# Substitutions in a minibinder against an Alistipes lipocalin family protein

The starting design was a 74-residue, three-helix minibinder modelled against a lipocalin family protein from Alistipes sp.

Target sequence: MKKIIAMLCCAAALTWAGCSDDDDTDKVDMSLLTGKWEVTKQYDGELDRWYENFGEASGFVQTIELRTDGTGTEKTIEIYQEQVYTYEYDFTYTVHGKTITMTYEEDEEYPSTGYIEKLTSDELVVASSYEGEDGRTYTDKEYFKRIG

Starting design: MRRDDKEFRIMFAIVVQAAEEAGLSFEQLFELFKRVRDAYEETTRGEDLSRREFVELLESLAAEIAEEIEEAAR

Predicted structure:
């Protein structure tokens, strides 16, 4: 009984970040995943709130580059009073099934893990689940457009 | 995404909301963001906050500083 329940929970966890039969594939197409991506919006599941103030017009740009050799670079660009401030963070990443794990050079102890919920030639959606301080499970989502 | 990216995005969104409510210009938005970030770091001194405490503190700081920026421009 307990093992069956654990397996059912595991099956539910295999559909974590929102079960979708239409989007559920075993592996991502790495030729589609690699490239340069810009954040367009995000969803905070704990606050149930959308954030859409991204892009050059908003003065806050976040991008990632995923290279074929398993390395990548993340940039945050702030534009203030005609000044441009750029922050760069190098990482390595692996993909297993639809799960991407990113390990940043500055923070090797805390790899970032996400589920690739959608991947096309021009859109990437990554979902991340976590346990809040209230013990509940929440899911965040990040939306990207391809820029290279 | 970096572990801190979510907090960055939340902070920016709160700052934008406060700027809109105070009627700040696009250029004043970035002054607000920098000042809110600095005030947050000074107030917390590196202590971790819950997500709700984080949001509540940022909303308070953003509203206060947005008003200061708007008043200084009159």
């Amino acid at each position: 009984m307990k093992k069956i329940i654990a397996m059912l929970c595991c099956a539910a966890a295999l559909t974590w970040a929102g079960c979708s039969d239409d989007d559920d594939t075993d592996k991502v197409d790495m030729s589609l995943l690699t490239g340069k991506w810009e954040v367009t919006k995000q969803y905070d599941g704990e606050l149930d709130r959308w954030y859409e103030n991204f892009g050059e017009a908003s003065g806050f740009v976040q991008t990632i580059e995923l290279r074929t050799d398993g390395t990548g670079t993340e940039k945050t660009i702030e534009i203030y009073q005609e000044q441009v401030y750029t922050y760069e963070y190098d990482f390595t990443y692996t993909v297993h099934g639809k799960t991407i794990t990113m390990t940043y050079e500055e923070d090797e102890e805390y790899p970032s893990t996400g589920y690739i919920e959608k991947l096309t030639s021009d859109e990437l959606v990554v979902a991340s689940s976590y346990e809040g301080e209230d013990g509940r499970t929440y899911t965040d989502k990040e939306y990207f457009k391809r820029i290279g | 995404m970096r572990r801190d990216d979510k907090e960055f995005r939340i902070m920016f969104a709160i700052v934008v909301q406060a700027a809109e409510e105070a009627g700040l210009s696009f250029e004043q938005l970035f002054e607000l963001f920098k000042r809110v970030r600095d005030a947050y770091e000074e107030t917390t001194r590196g202590e971790d906050l819950s997500r709700r405490e984080f949001v509540e503190l940022l909303e308070s700081l953003a509203a206060e500083i947005a008003e200061e920026i708007e008043e200084a421009a009159r």

The binder's M1 and R2 lay against the target's strands, with R2 reaching target E74, Y89, Y104 and E106. Helix 1 ran across target Y51, N53, F54 and F60, helix 2 met target S58, G59, I79 and Y80, and helix 3 formed salt bridges to target D44, E46 and R49.

All structures and outcomes here came from computational prediction, with no laboratory measurement behind them. Each mutant was built on the current lead, the best design up to that point, and compared with it. Substitutions always refer to the binder.

## E47->R

The E47->R mutant showed poorer predicted binding. This loop glutamate had made no steady contact with the target, and with arginine the binder could not be placed reliably. The charge reversal may have acted indirectly, but the contacts offered no explanation.

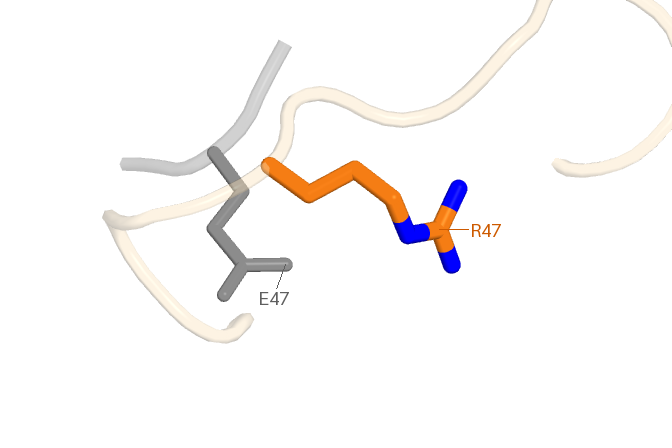
E47->R overlaid on the earlier pose, with no target residue near enough to draw; close-ups show old side chains in gray, new ones in orange and target residues in blue. Only one of the repeated predictions is pictured each time, with dashes for its possible hydrogen bonds; a bond that most other predictions lack is treated as absent in the text.

## M1->A/K6->I/V16->L/R51->N

The predicted effect of M1->A/K6->I/V16->L/R51->N was unfavorable for binding. Binder M1 had packed against target E142 and F144, and V16 against target N53. K6 had paired with target D140, and R51 with target D44 and E46. The mutant's position was uncertain. Removing positive charges from these acidic partners plausibly hurt, though no substitution was isolated.

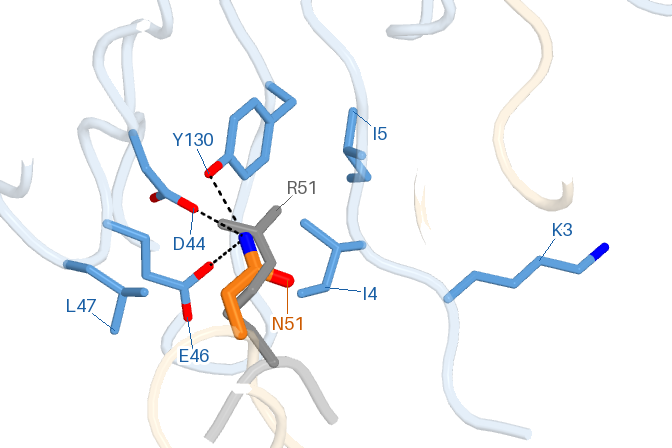
R51->N with target residues including D44, E46, L47 and Y130.

## F26->Q

When F26->Q was introduced, the modelled complex was tighter. The helix 2 phenylalanine had rested on target S58, whereas glutamine only grazed target Y80 and Q81. The gains came elsewhere: binder M1 reached target I64, D5 hydrogen-bonded to target Q62, and K6 made a backbone hydrogen bond with target Q42. Losing the ring may have let the binder settle better. This mutant became the current lead.

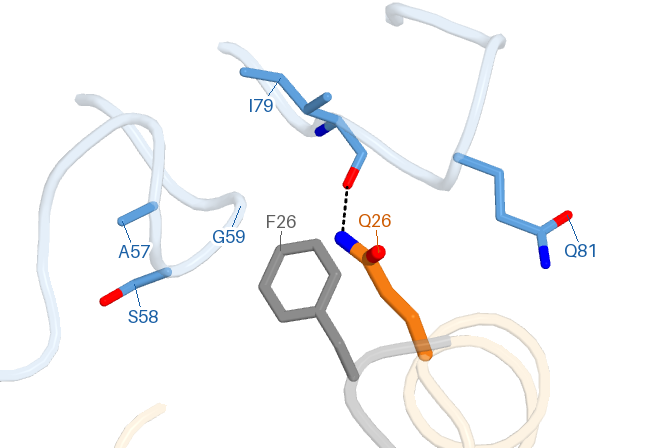
F26->Q with target A57, S58, G59, I79 and Q81.

## M1->K/R3->L/R9->H/R51->V

Our model estimated that M1->K/R3->L/R9->H/R51->V greatly diminished binding. It replaced the methionine packed against the target's strands and removed salt bridges from binder R3 to target D107, R9 to target E142, and R51 to target D44 and D140. No dependable pose remained, and the loss could not be assigned to one position.

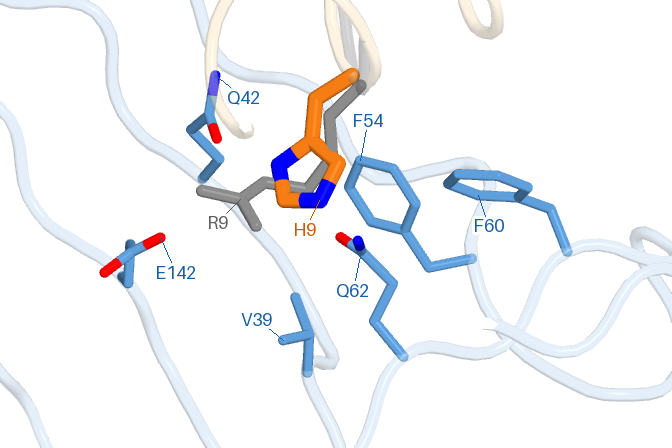
R9->H overlaid on the earlier pose, with target V39, Q42, F54, F60, Q62 and E142.

## F30->L/F54->Q

The F30->L/F54->Q mutant looked like a worse binder than the current lead in the prediction, and its placement was unresolved. Binder F30, in helix 2, had packed against target Y80. Binder F54, in helix 3, had no steady target contact but may have supported the fold. Either substitution could have been responsible.

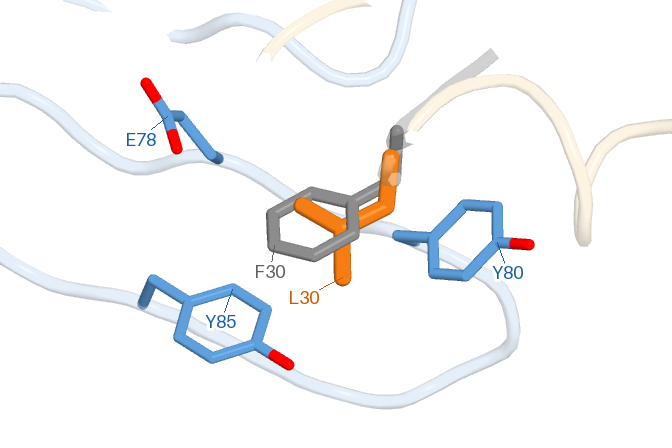
F30->L with target E78, Y80 and Y85.

## R2->S/R9->G

The binder bearing R2->S/R9->G was predicted to stick far less well than the current lead. R2 had lain against target Y89 and Y104 and paired with target E106, while R9 had hydrogen-bonded to target Q42 and Q62. Neither small replacement offered that reach or charge, and the model found no convincing arrangement. Their separate costs were unknown.

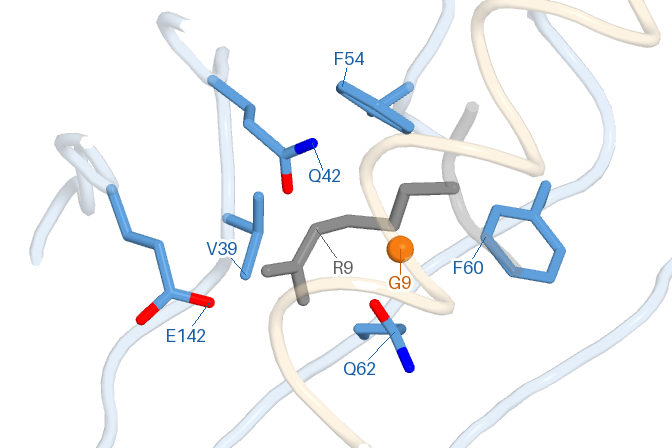
R9->G overlaid on the earlier pose, with target Q42, F54, F60, Q62 and E142.

## F54->H

The F54->H mutant showed poorer predicted binding and no well-defined pose. Since binder F54 had no lasting target contact to lose, the cause was probably indirect. A more polar side chain, like the earlier glutamine, may have loosened the packing between the binder's helices.

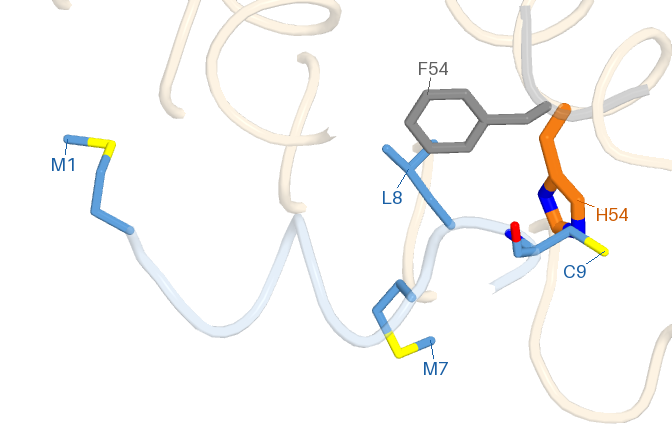
F54->H with target M1, M7, L8 and C9.

## R2->V/K6->H/I10->L/E47->D

The computed effect of R2->V/K6->H/I10->L/E47->D on binding was unfavorable, with the binder's position left in doubt. The mutant gave up R2's charge near target E106 and K6's near target D140. It also reshaped I10, which had sat on target Y51, and shortened E47, which had only brushed target K2. Any of these could have contributed.

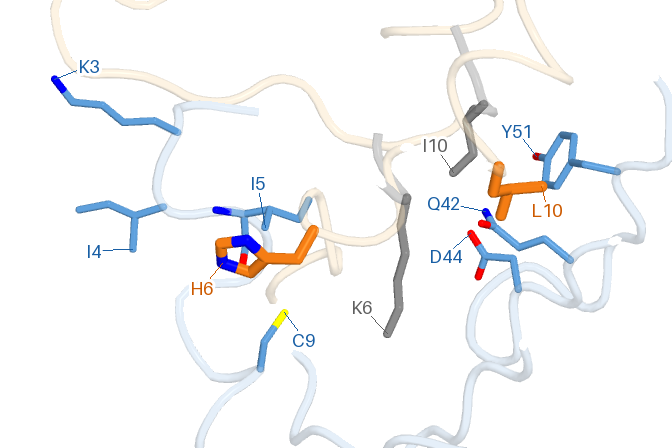
K6->H/I10->L overlaid on the earlier pose, with target residues including Q42, D44 and Y51.

## R2->Y

When R2->Y was introduced, the modelled complex was much weaker and could not be positioned with confidence. Arginine had combined packing against target E74, Y89 and Y104 with a salt bridge to target E106. Tyrosine offered bulk without charge, so this single substitution suggested that the site favored a long, flexible, positive side chain.

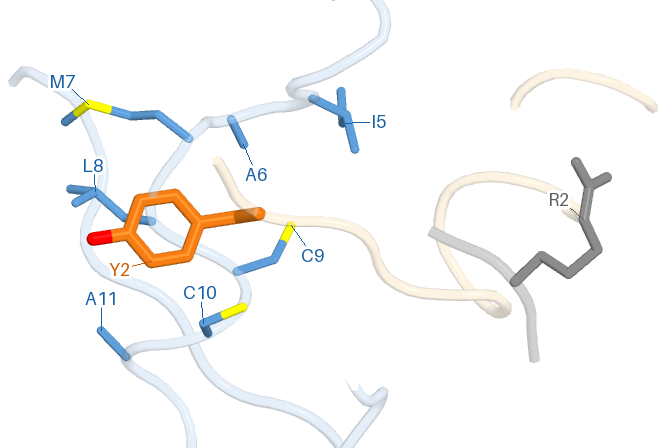
R2->Y overlaid on the earlier pose, with target I5, A6, M7, L8, C9, C10 and A11.

## R3->F/D4->K/R51->G/R52->N

Our model estimated that R3->F/D4->K/R51->G/R52->N sharply diminished binding. Binder R3 had paired with target D107, R51 with target D44 and D140, and R52 had packed on target L47. D4 had scarcely met the target. Stripping arginines from both regions probably contributed to the poorly defined complex, although their effects were not separated.

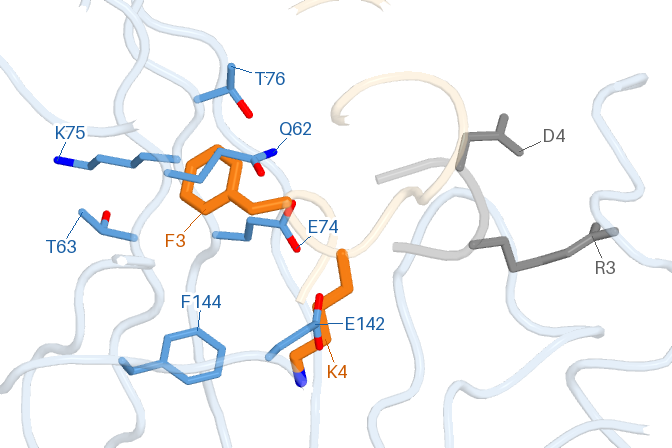
R3->F/D4->K overlaid on the earlier pose, with target residues including Q62, E74, E142 and F144.

## R9->K/F54->A

The R9->K/F54->A mutant was predicted to be a far worse binder than the current lead, with no trustworthy pose. Lysine kept the charge that had paired with target E142, but lacked the guanidinium group suited to hydrogen bonding with target Q42 and Q62. However, binder F54 had already proved sensitive alone, so its truncation might have explained the loss.

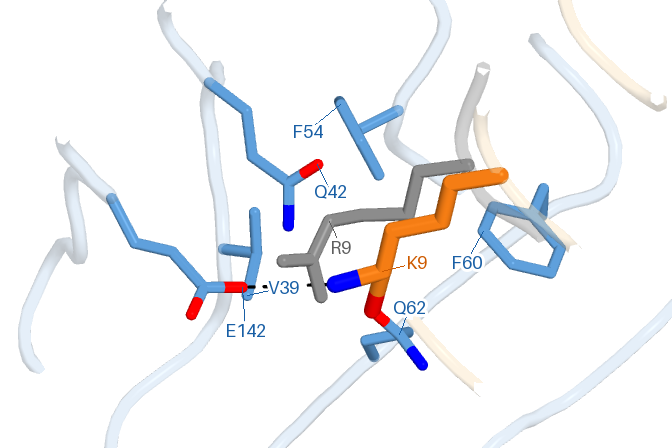
R9->K with target V39, Q42, F54, F60, Q62 and E142.

## I10->Q

The binder bearing I10->Q was expected to stick much less well than the current lead. Isoleucine in helix 1 had packed against target Y51, and the glutamine mutant had no reliable placement. A branched hydrophobic side chain probably suited that aromatic surface better than a flexible amide.

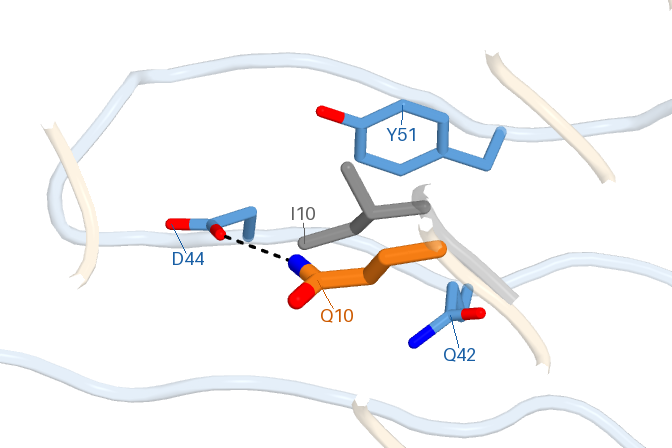
I10->Q with target Q42, D44 and Y51.

## R2->I/D5->R/E47->V/L49->P

The R2->I/D5->R/E47->V/L49->P mutant showed far poorer predicted binding and an uncertain pose. Binder D5 had hydrogen-bonded to target Q62 while sitting near the like charge of target E74. The loop residues E47 and L49 had made little or no contact. Losing R2's salt bridge to target E106 was a plausible cause, but it obscured what the other substitutions did.

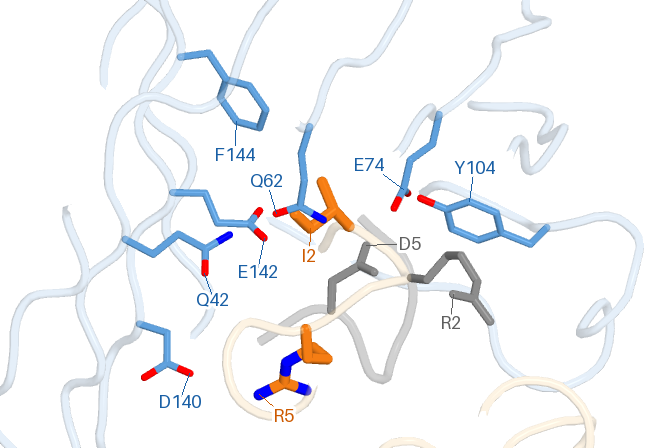
R2->I/D5->R with target residues including Q62, E74, Y104 and E142.

## D5->G/I10->M/E27->D/L49->Q

The predicted effect of D5->G/I10->M/E27->D/L49->Q on binding was strongly unfavorable. It removed the D5 side chain beside target Q62 and E74, altered I10 on target Y51, and shortened E27, which had touched target Q81. Binder L49 had no steady partner. The model could not seat this mutant convincingly, and no single cause could be identified.

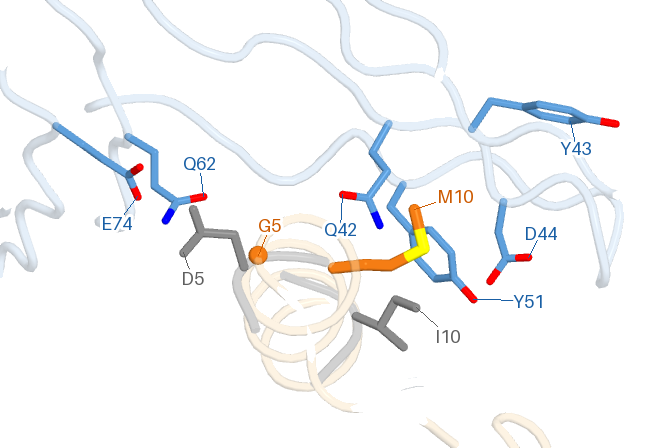
I10->M/D5->G overlaid on the earlier pose, with target residues including Y51, Q62 and E74.

## D5->G

When D5->G was introduced alone, the modelled complex was much tighter. Glycine hydrogen-bonded to target Q62 through the backbone and left no negative charge beside target E74. The pose shifted: binder M1 gained target V39 and F12 gained target F54 and S58, while K6 lost its contacts with target Q42 and its packing on target D140.

Relief of repulsion and a closer fit were likely reasons for the gain. The previous mutant's loss therefore seemed to depend on its other substitutions. D5->G joined F26->Q in the current lead.

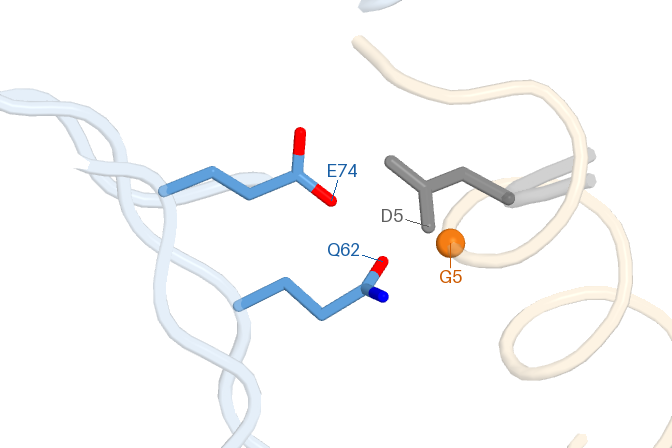
D5->G with target Q62 and E74.

## A13->S/F30->M

Our model estimated that A13->S/F30->M boosted binding. Serine kept alanine's packing against target Y51 and F54, and its small polar side chain added a hydrogen bond to the backbone of target E52. Methionine retained the contact with target Y80. Binder V16 also picked up target N53, and Q26 hydrogen-bonded to the backbone of target S58. Neither substitution was tested alone, and both were carried forward.

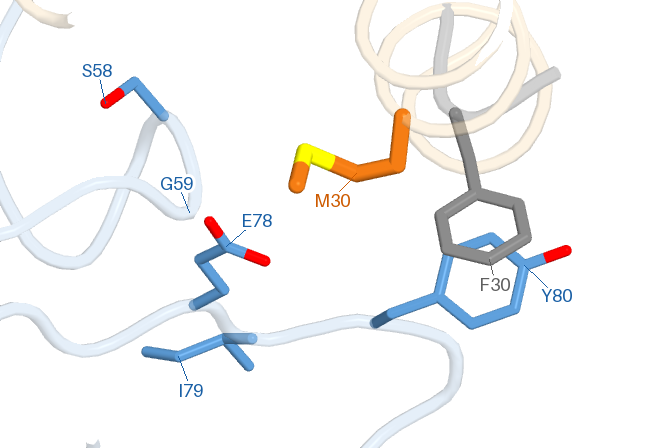
F30->M with target S58, G59, E78, I79 and Y80.

## R2->W

The R2->W mutant looked like a worse binder than the current lead in the prediction. Tryptophan left arginine's site, packed against target I64, E142 and F144, and hydrogen-bonded to that glutamate. Binder R3 took over the contacts with target Y104 and E106. This rearrangement again suggested a site suited to arginine, although the neighbor apparently did not fully compensate.

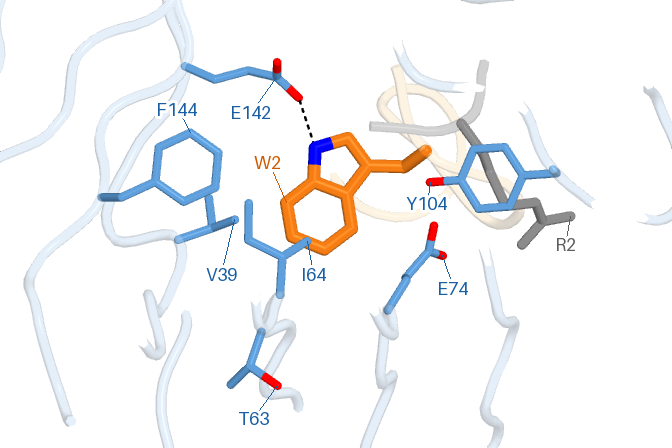
R2->W with target residues including I64, E74, Y104, E142 and F144.

## D4->K/F8->L/R9->A/S50->P

The binder bearing D4->K/F8->L/R9->A/S50->P was predicted to stick better than the current lead. Binder position 4 still had no steady contact, L8 stayed on target F60, and P50 stayed on target E133. A9 gave up arginine's polar contacts with target Q42, Q62 and E142 but still packed against target F54 and F60.

Elsewhere, binder M1 gained a backbone hydrogen bond with target E142, R2 gained a salt bridge to target E74, and E53 no longer sat near the like charge of target E133. No single substitution could be credited, but R9 was dispensable in this background. All were kept.

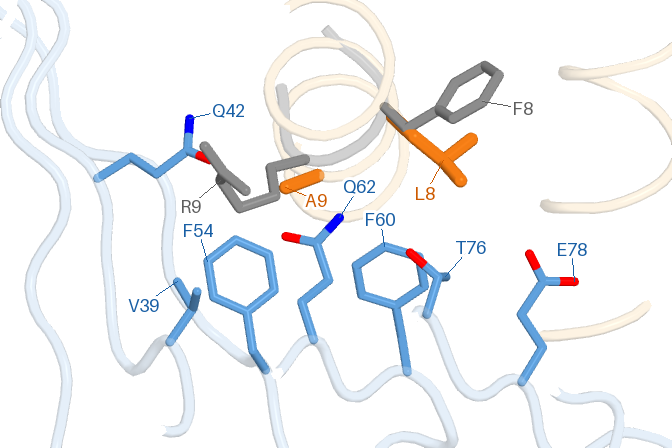
R9->A/F8->L with target residues including Q42, F54, F60 and Q62.

## The resulting design

The best design carried D4->K/D5->G/F8->L/R9->A/A13->S/F26->Q/F30->M/S50->P. It was predicted to bind far better than the starting design, with a confidently modelled interface.

Final sequence: MRRKGKELAIMFSIVVQAAEEAGLSQEQLMELFKRVRDAYEETTRGEDLPRREFVELLESLAAEIAEEIEEAAR

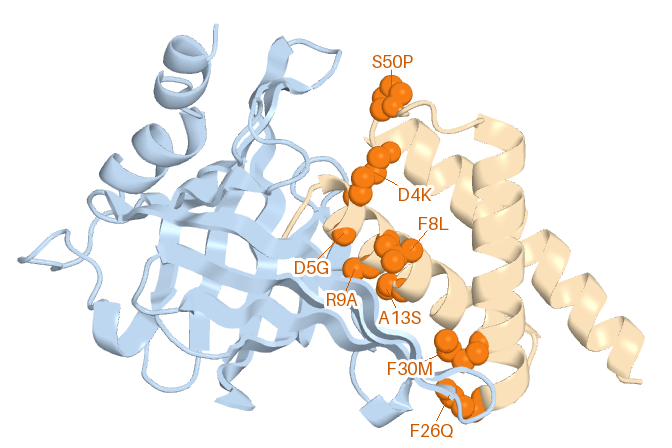
The whole final complex, with the target in pale blue, the binder in pale orange and side chains that differ from the start as orange spheres.

## What the target wants from a binder

The predictions favored arginine at binder position 2, among target E74, Y89, Y104 and E106, with M1 packed alongside. At position 5 they favored glycine over an acid facing target E74. Helix 1 covered the target's aromatic Y51, F54 and F60 with hydrophobic L8, I10 and F12 and small A9 and S13, the serine adding a hydrogen bond. Of these, I10 had the clearest individual support.

In helix 2, glutamine was favored over phenylalanine at position 26, and methionine was accommodated at position 30 against target Y80. In helix 3, R51 paired with target D44 and D140, R52 and V55 packed on target L47, and E59 paired with target R49. Every mutant lacking R51 was predicted to bind worse, though each had other substitutions.

The predictions argued against aromatic residues at binder position 2, glutamine at position 10 and arginine at position 47. They also favored keeping the binder's F54, even though it made no steady contact with the target.